Nanobody variants against a Sesamum DUF4219 domain-containing protein

Target, the DUF4219 domain-containing protein from Sesamum: MSSLAKQISVPIFSGQNYDYWAIKMKTYFQSHKLWEIVEEGVTLPEDSSTSSSAEKGKLENKKAKDSEALYYIQTAVADHIFSRISVATSAKEAWNILQKEYQGSAKVRIIKLQTLRSDFEK

Starting nanobody, numbered sequentially along its chain: QLQLVESGGGLVQAGGSMRLSCAASGTSNPSVNGWHRQAPGKQRELVARIIRGNARYDDSVKGRFTISRDNTKNTVYLQMNSLKVEDTAVYYCAATVLIRPGGWLILYYYWGQGTQVTVSS

Modelled complex:
């Protein structure tokens, strides 16, 4: 018999309204104690042979949180958006790709349309 | 309800091979997406995940394990080669049910019952 592990409710990002989507996803991550790993990422130790058992346990927990957060980002986007983040190996990387590419996209579209109209009128 | 049917676990000698499968059925168009494992005294960890044709693996199994998906059967396979004693664990398949298309996602994430894989030296 299968068992329910988690239920999430988030908006799907399809390329529009990035700021709204990002706020909702950040809120979800904060409430589930995942935002720190998305924001800061996982830092690997320089030499794991000197790490204590407690330090190794903390690293494995951070890796598990990173894998979980990355999965939720990958699931919360439409197929055409997924192709842009499929190369990411961490939640931080995936988040940063989306932020860099889509934050402020409405302003960029308006400027681009105004440029095209100006060229046409000449 | 989602129903997950896992198969393929058991006892195998180190260096051997084993193939796990997980088929999902139910009224909500489930999507099987990967495998996790839990060794005694350890947290459950991701082994392999396949999303939209993109496979990802834990570093400890890269080059030895292969995940694949048969969309016509809604089944995910894990081919495990060059097995090590360290691979001994209960292996769980994972599946997702998506309920609300149209701008919002309600995602239900499920575990199977698990199948024991034991690798003897």
């Amino acid at each position: 018999m299968s068992s329910l592990a988690k239920q999430i409710s988030v908006p799907i990002f399809s390329g529009q309204n990035y700021d709204y989507w990002a706020i909702k996803m950040k809120t979800y991550f904060q409430s589930h104690k995942l935002w720190e790993i998305v924001e800061e990422g996982v830092t690997l130790p320089e030499d794991s042979s000197t790490s204590s058992s407690a330090e190794k346990g903390k690293l494995e927990n951070k890796k598990a949180k990173d894998s979980e957060a990355l999965y939720y980002i990958q699931t919360a986007v439409a197929d055409h958006i997924f192709s842009r983040i499929s190369v990411a190996t961490s939640a931080k990387e995936a988040w940063n790709i989306l932020q860099k590419e889509y934050q402020g996209s409405a302003k960029v579209r308006i400027i681009k349309l105004q440029t095209l109209r100006s060229d046409f009128e000449k | 309800q989602l129903q997950l049917v896992e198969s393929g676990g058991g006892l195998v000698q180190a260096g051997g091979s084993m193939r796990l499968s997980c088929a999902a059925s139910g009224t909500s168009n489930p999507s099987v997406n990967g495998w996790h494992r839990q060794a005694p005294g350890k947290q459950r960890e991701l082994v392999a995940r396949i999303i939209r044709g993109n496979a990802r693996y834990d570093d400890s199994v890269k080059g030895r394990f292969t995940i694949s998906r048969d969309n016509t059967k809604n089944t995910v396979y894990l081919q495990m080669n060059s097995l090590k004693v360290e691979d001994t664990a209960v292996y769980y398949c994972a599946a997702t049910v998506l309920i609300r298309p149209g701008g919002w996602l309600i995602l239900y994430y499920y575990w199977g019952q698990g199948t024991q894989v034991t690798v003897s030296s």

All structures here were modeled, so every effect on binding is a prediction rather than a measurement.

Mutant 1. The binder bearing W104Q + Y109D was predicted to stick to the target about as well as the starting design, which remained the template (the best design so far). In the binder's CDR3 loop, Trp104 had rested against target Ser9, Val10 and Pro11, while Tyr109 had paired its backbone with target Ala5 and Lys6 and touched target Tyr71. The mutant docked differently, with Gln104 against target Ile110 and Asp109 in a salt bridge with target Arg109. The tie therefore said little about how these replacements suited the original site.

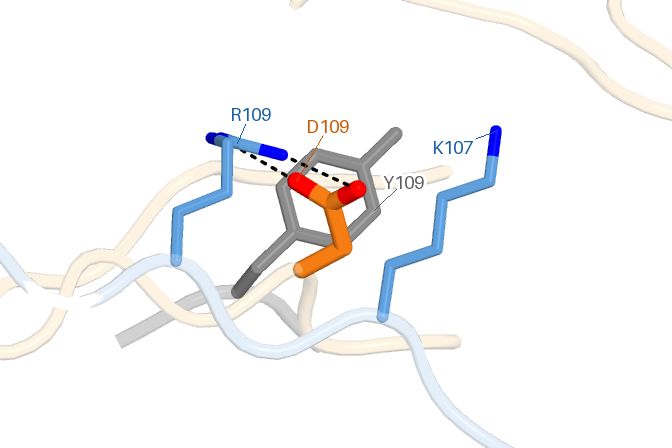
Y109D near target Lys107 and Arg109, with the old binder laid onto the new pose (old side chain gray, new one orange, target residues blue). In every panel, a dashed line is a polar contact in that particular model; the text goes by what most predictions agree on, which may be fewer bonds.

Mutant 2. In comparison to the template, the binder carrying L107I + Y109D showed a loss of predicted affinity. Binder Leu107 had shared a backbone hydrogen bond with target Ile8 and nestled against that residue and Thr75. The mutant could not be placed reliably, leaving no new contacts to inspect. Exchanging an aromatic ring for a short acid was the more drastic change, but the two replacements were not separated.

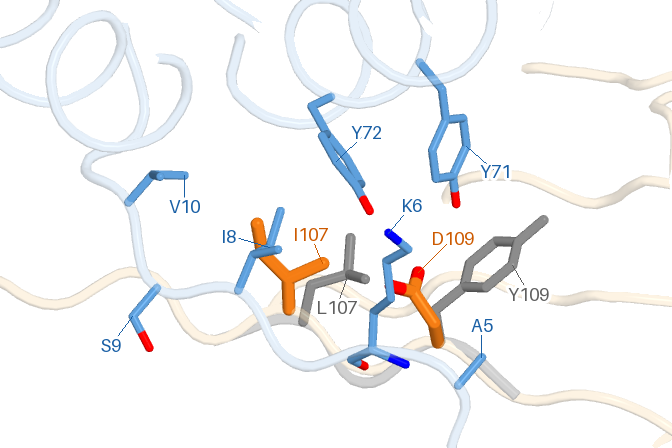
L107I + Y109D laid onto the earlier pose, near target Ala5, Lys6, Ile8 and Tyr71.

Mutant 3. If I had to sum up the prediction for I51T + Y110F in a word, it'd be worse. Ile51, in the binder's CDR2, had lain against target Tyr71 and Phe82, and CDR3 Tyr110 against target Ser3 and Leu4. Threonine offers aromatic rings less nonpolar surface, and phenylalanine lacks tyrosine's hydroxyl. Either might have mattered, and no dependable pose emerged to help decide.

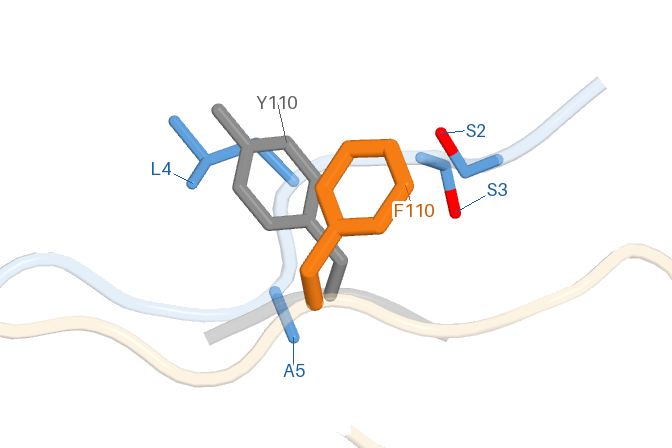
Y110F laid onto the earlier pose, beside target Ser2, Ser3, Leu4 and Ala5.

Mutant 4. The binder bearing I51N + Y109Q was expected to hold the target less well than the template. Both original binder residues had touched target Tyr71, and both became polar amides. Losing hydrophobic cover around that ring was a plausible cause, although the mutant's placement was too uncertain to confirm it.

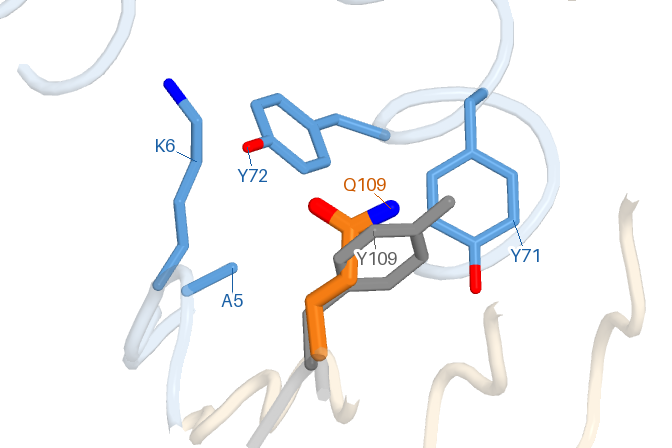
Y109Q laid onto the earlier pose, near target Ala5, Lys6, Tyr71 and Tyr72.

Mutant 5. Compared with the template, the binder carrying S31D + L107I gained predicted affinity, and both replacements were kept. Binder Ile107 preserved the backbone bond to target Ile8 and the contact with Thr75, but its side chain now met target Tyr71 instead of Ile8. Binder Trp104 and Ile106 picked up contacts with target Lys24 and Gln7, respectively, while binder Asn33 lost its hydrogen bond to Tyr71. Position 31, in CDR1, made no lasting target contact before or after. Better CDR3 packing may have helped, but neither replacement could be credited alone.

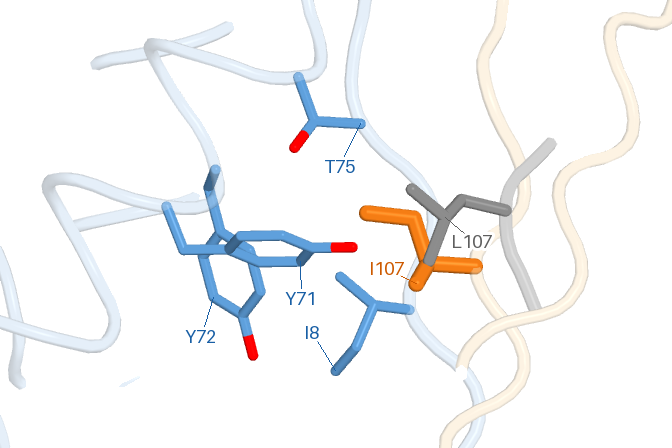
L107I among target Ile8, Tyr71, Tyr72 and Thr75.

Mutant 6. Summed up briefly, the prediction for T96I + Y109D was far worse than for the template. Thr96, in the binder's CDR3, had hydrogen-bonded to target Tyr71, which an isoleucine side chain cannot do. Aspartate again removed the ring at binder position 109. No reliable pose was found, and the share of each replacement remained unknown.

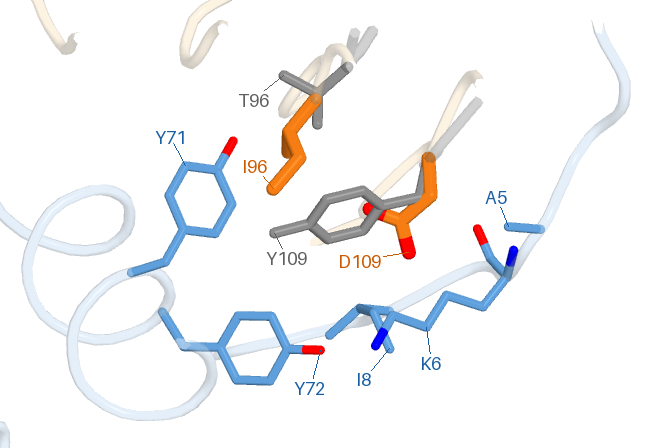
T96I + Y109D laid onto the earlier pose, near target Lys6, Ile8, Tyr71 and Tyr72.

Mutant 7. The binder bearing R56L was predicted to stick better than the template and took its place. CDR2 Arg56 had hydrogen-bonded to the backbone of target Ser86 and Ala88, whereas leucine leaned against target Thr89. Binder Glu45 also ceased to sit near the like-charged target Glu60. Relief of that repulsion, or the lower cost of burying an uncharged side chain, may have outweighed the lost bonds.

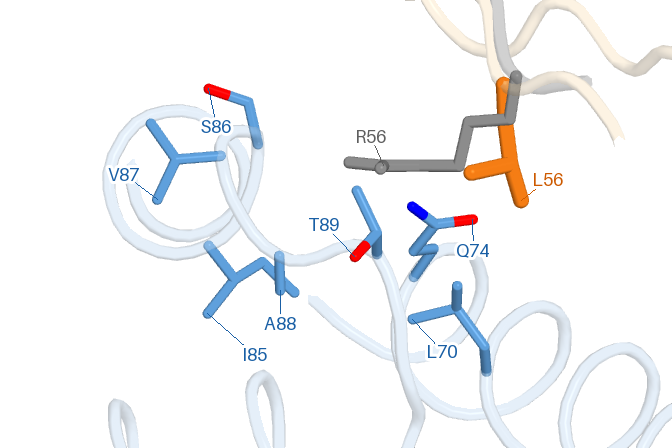
R56L beside target Ser86, Ala88 and Thr89.

Mutant 8. Relative to the template, the binder carrying R49S + L56D showed a large loss of computed affinity. CDR2 Arg49 had hydrogen-bonded to the backbone of target Ser67 and lain against Tyr71. Serine was probably too short to do the same, and aspartate put a charge where leucine had met target Thr89. The mutant had no trustworthy pose in which to check either explanation.

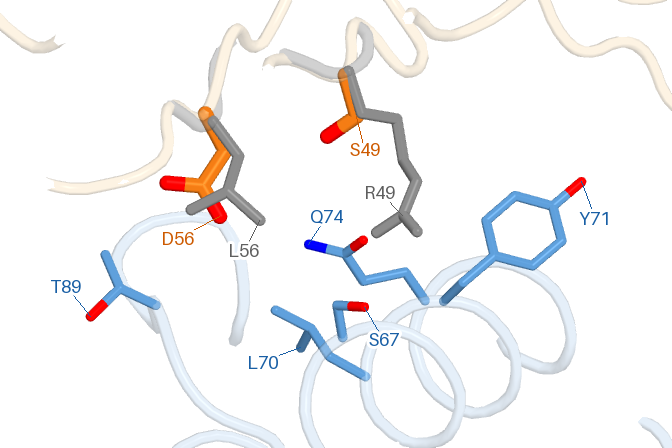
R49S + L56D laid onto the earlier pose, near target Ser67, Tyr71 and Thr89.

Mutant 9. In a word, the prediction for Y110V was worse. Binder Tyr110 had covered target Ser3 and Leu4, but valine made no consistent contact. The binder's framework residues Leu2 and Leu4 also let go of target Ser2, and binder Tyr108 of target Leu4. A large ring here seemed to help hold the target's N-terminal segment in place.

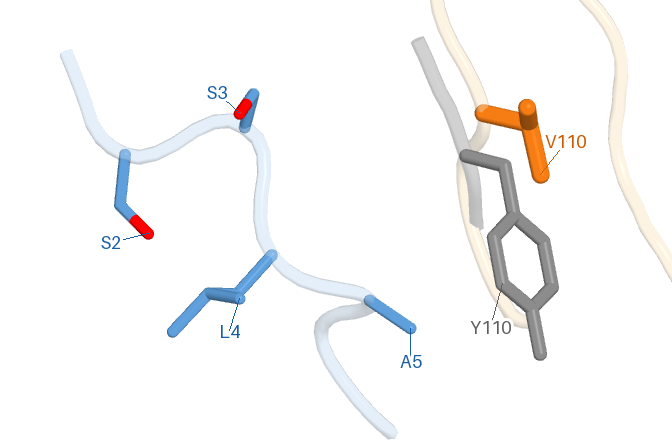
Y110V beside target Ser2, Ser3, Leu4 and Ala5.

Mutant 10. The binder bearing R49P was predicted to grip the target far less well than the template. It gave up the arginine that had reached target Ser67 and Tyr71, and its position on the target became uncertain. Proline also constrains the backbone and lacks an amide hydrogen, so it may have disturbed the nanobody's own structure.

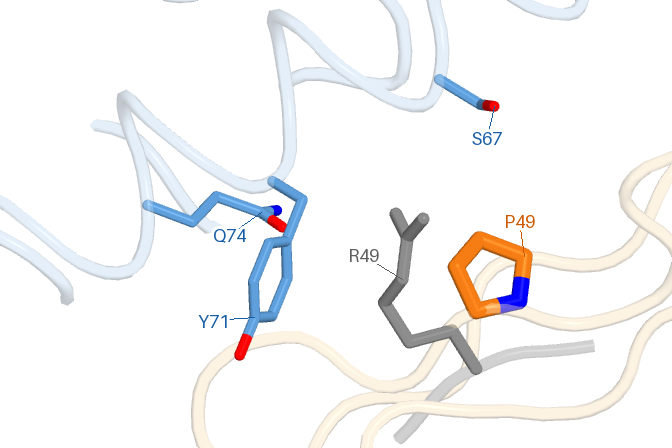
R49P laid onto the earlier pose, near target Ser67, Tyr71 and Gln74.

Mutant 11. In comparison to the template, the binder carrying N54A showed a gain in modeled affinity and was carried forward. CDR2 Asn54 had touched target Phe82, but the pose shifted and Ala54 settled against Ala64 on a target helix. Binder Arg49 and Ile51 moved from target Tyr71 to Glu68, the arginine forming a salt bridge. Binder Arg52 took up contact with Tyr71 and lost its bond to the backbone of target Gln74. The small methyl group may have allowed CDR2 to fit more closely along the helix.

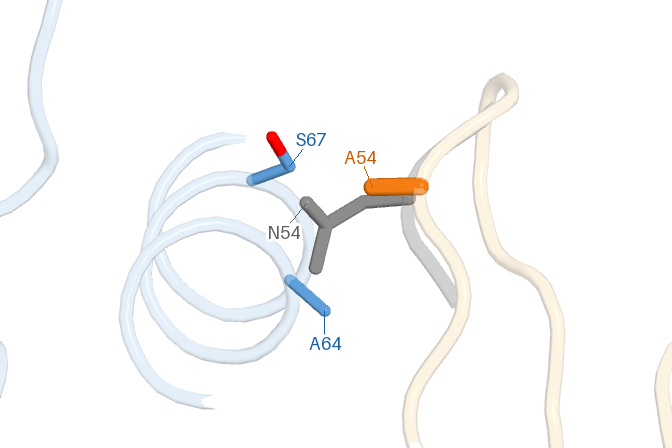
N54A near target Ala64 and Ser67, with the old binder laid onto the new pose.

Mutant 12. Put briefly, the prediction for L56R + T96R was far worse. Binder Leu56 now lay against target Asn61, Ala64 and Lys65. Arginine there kept those contacts and added a salt bridge to target Glu68, but brought its positive charge close to that of Lys65. Binder Arg96 hydrogen-bonded to and pressed against target Tyr72, which threonine had only grazed. Repulsion might have contributed, but this pair did not show which replacement was responsible.

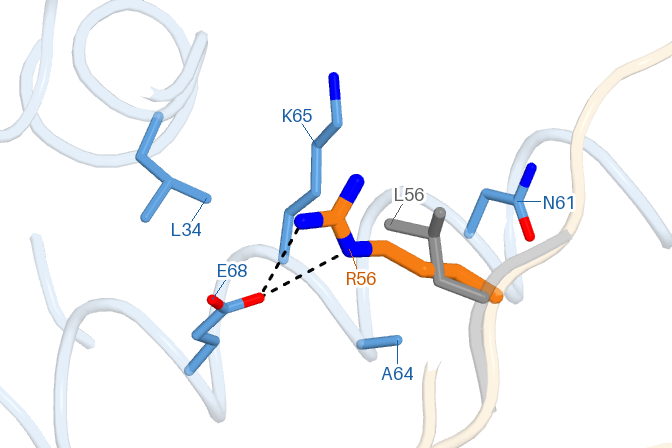
L56R among target Asn61, Ala64, Lys65 and Glu68.

Mutant 13. The binder bearing T96R alone was predicted to stick far less well than the template. This replacement was thus enough for a large loss without L56R. Binder Arg96 again turned a glancing contact with target Tyr72 into a hydrogen bond, so the contacts did not explain the result.

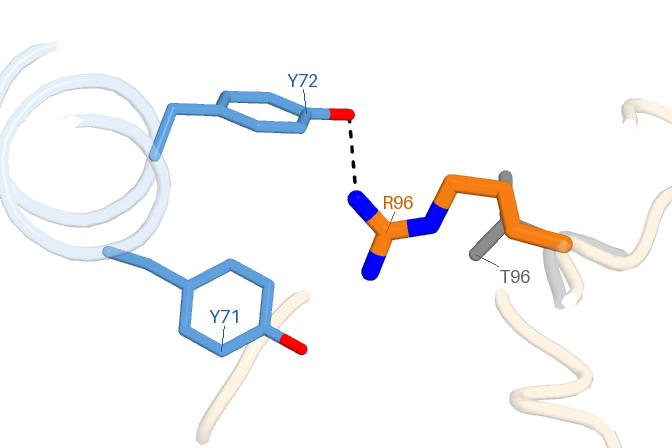
T96R beside target Tyr71 and Tyr72.

Mutant 14. Compared with the template, the binder carrying R49K showed essentially no change in predicted affinity and was not kept. Lysine preserved the salt bridge to target Glu68, though without arginine's packing. Gains elsewhere, including a hydrogen bond from binder Asp31 to target Tyr71, came with lost CDR3 contacts to target Ser3, Val10 and Tyr72. In this pose, a long, positively charged side chain appeared to be what position 49 needed.

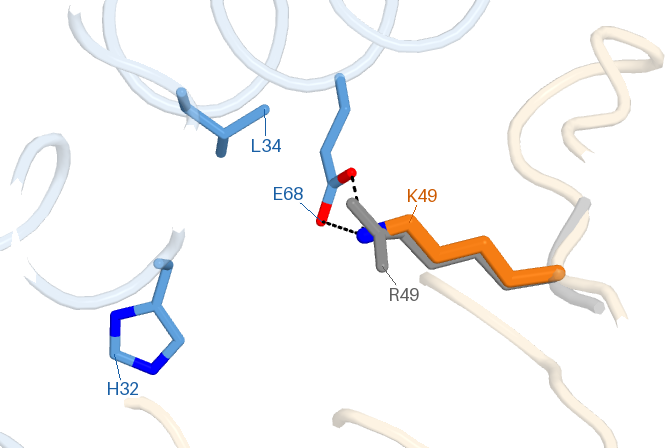
R49K near target His32, Leu34 and Glu68.

Mutant 15. If I had to sum up the prediction for T96R + P101S in a word, it'd be better, and this mutant became the template. Where threonine had only brushed target Tyr72, binder Arg96 now made both a hydrogen bond to it and a salt bridge to target Glu68. Binder Asp31 engaged target Tyr71, and binder Leu4 moved from target Ser2 to Ser3. CDR3 position 101 had no stable target contact as proline or serine, yet P101S was the only difference from mutant 13. Removing the rigid proline perhaps let the loop adjust so that arginine could pair its charge.

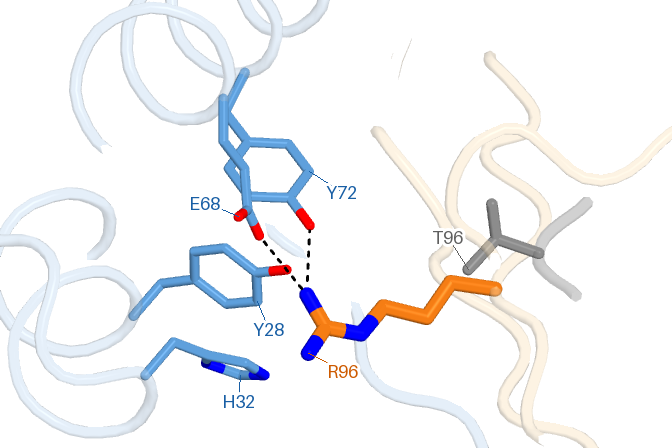
T96R among target Tyr28, His32, Glu68 and Tyr72.

Mutant 16. The binder bearing R100E was expected to hold the target far less well than the template. CDR3 Arg100 had formed a salt bridge with target Asp79, hydrogen-bonded to the backbone of Val77 and lain across Ile12 and Thr75. Glutamate retained only the Ile12 contact. The pose shifted, parting binder Asp31 from target Tyr71 and bringing binder Glu45 back near target Glu60. Reversing the charge beside Asp79 was the likely cause.

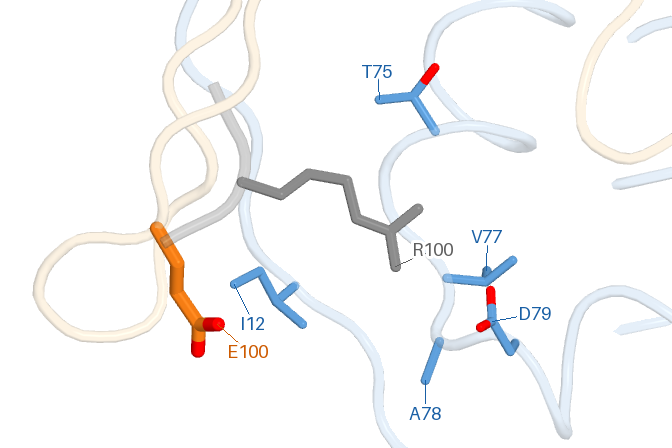
R100E near target Ile12, Thr75, Val77 and Asp79.

The best design overall was mutant 15, which carried S31D + N54A + R56L + T96R + P101S + L107I and was predicted to bind far better than the starting nanobody.

Its sequence: QLQLVESGGGLVQAGGSMRLSCAASGTSNPDVNGWHRQAPGKQRELVARIIRGAALYDDSVKGRFTISRDNTKNTVYLQMNSLKVEDTAVYYCAARVLIRSGGWLIIYYYWGQGTQVTVSS

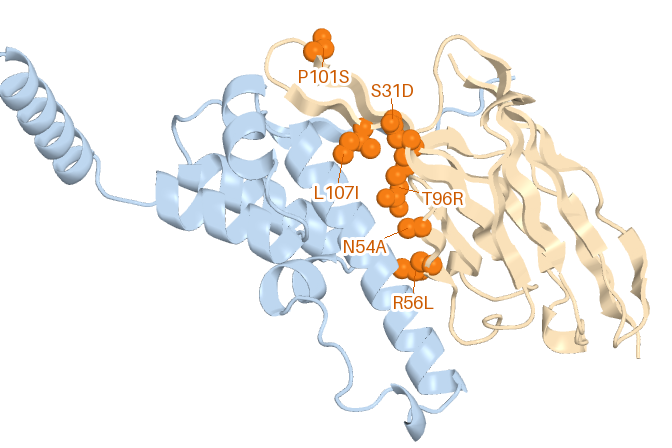
The whole final complex, with the target pale blue, the binder pale orange and the side chains that differ from the start as orange spheres.

The predictions favored a binder that ran alongside the target's N-terminal segment. In the confidently modeled final interface, binder Gly103, Leu105, Ile107, Tyr109 and Trp111 made backbone hydrogen bonds along the target from Ser3 to Ile12. Hydrophobic and aromatic side chains lined this pairing, and tyrosine was preferred to valine at binder position 110. Along the target helix, the preferred binder residues were a small alanine at 54 and an uncharged leucine at 56, while Asp31, Ile51, Arg52 and Leu98 surrounded target Tyr71.

The predictions also favored positive charges facing the target's acids: arginine or lysine at binder position 49 for Glu68, and arginine at 100 for Asp79. Arginine at 96 helped only together with serine at 101. They disfavored proline at 49 and glutamate at 100. Polar replacements at 51 and 109 also deserved caution, although they were tried only in pairs: all such mutants lost predicted affinity except one, which docked differently.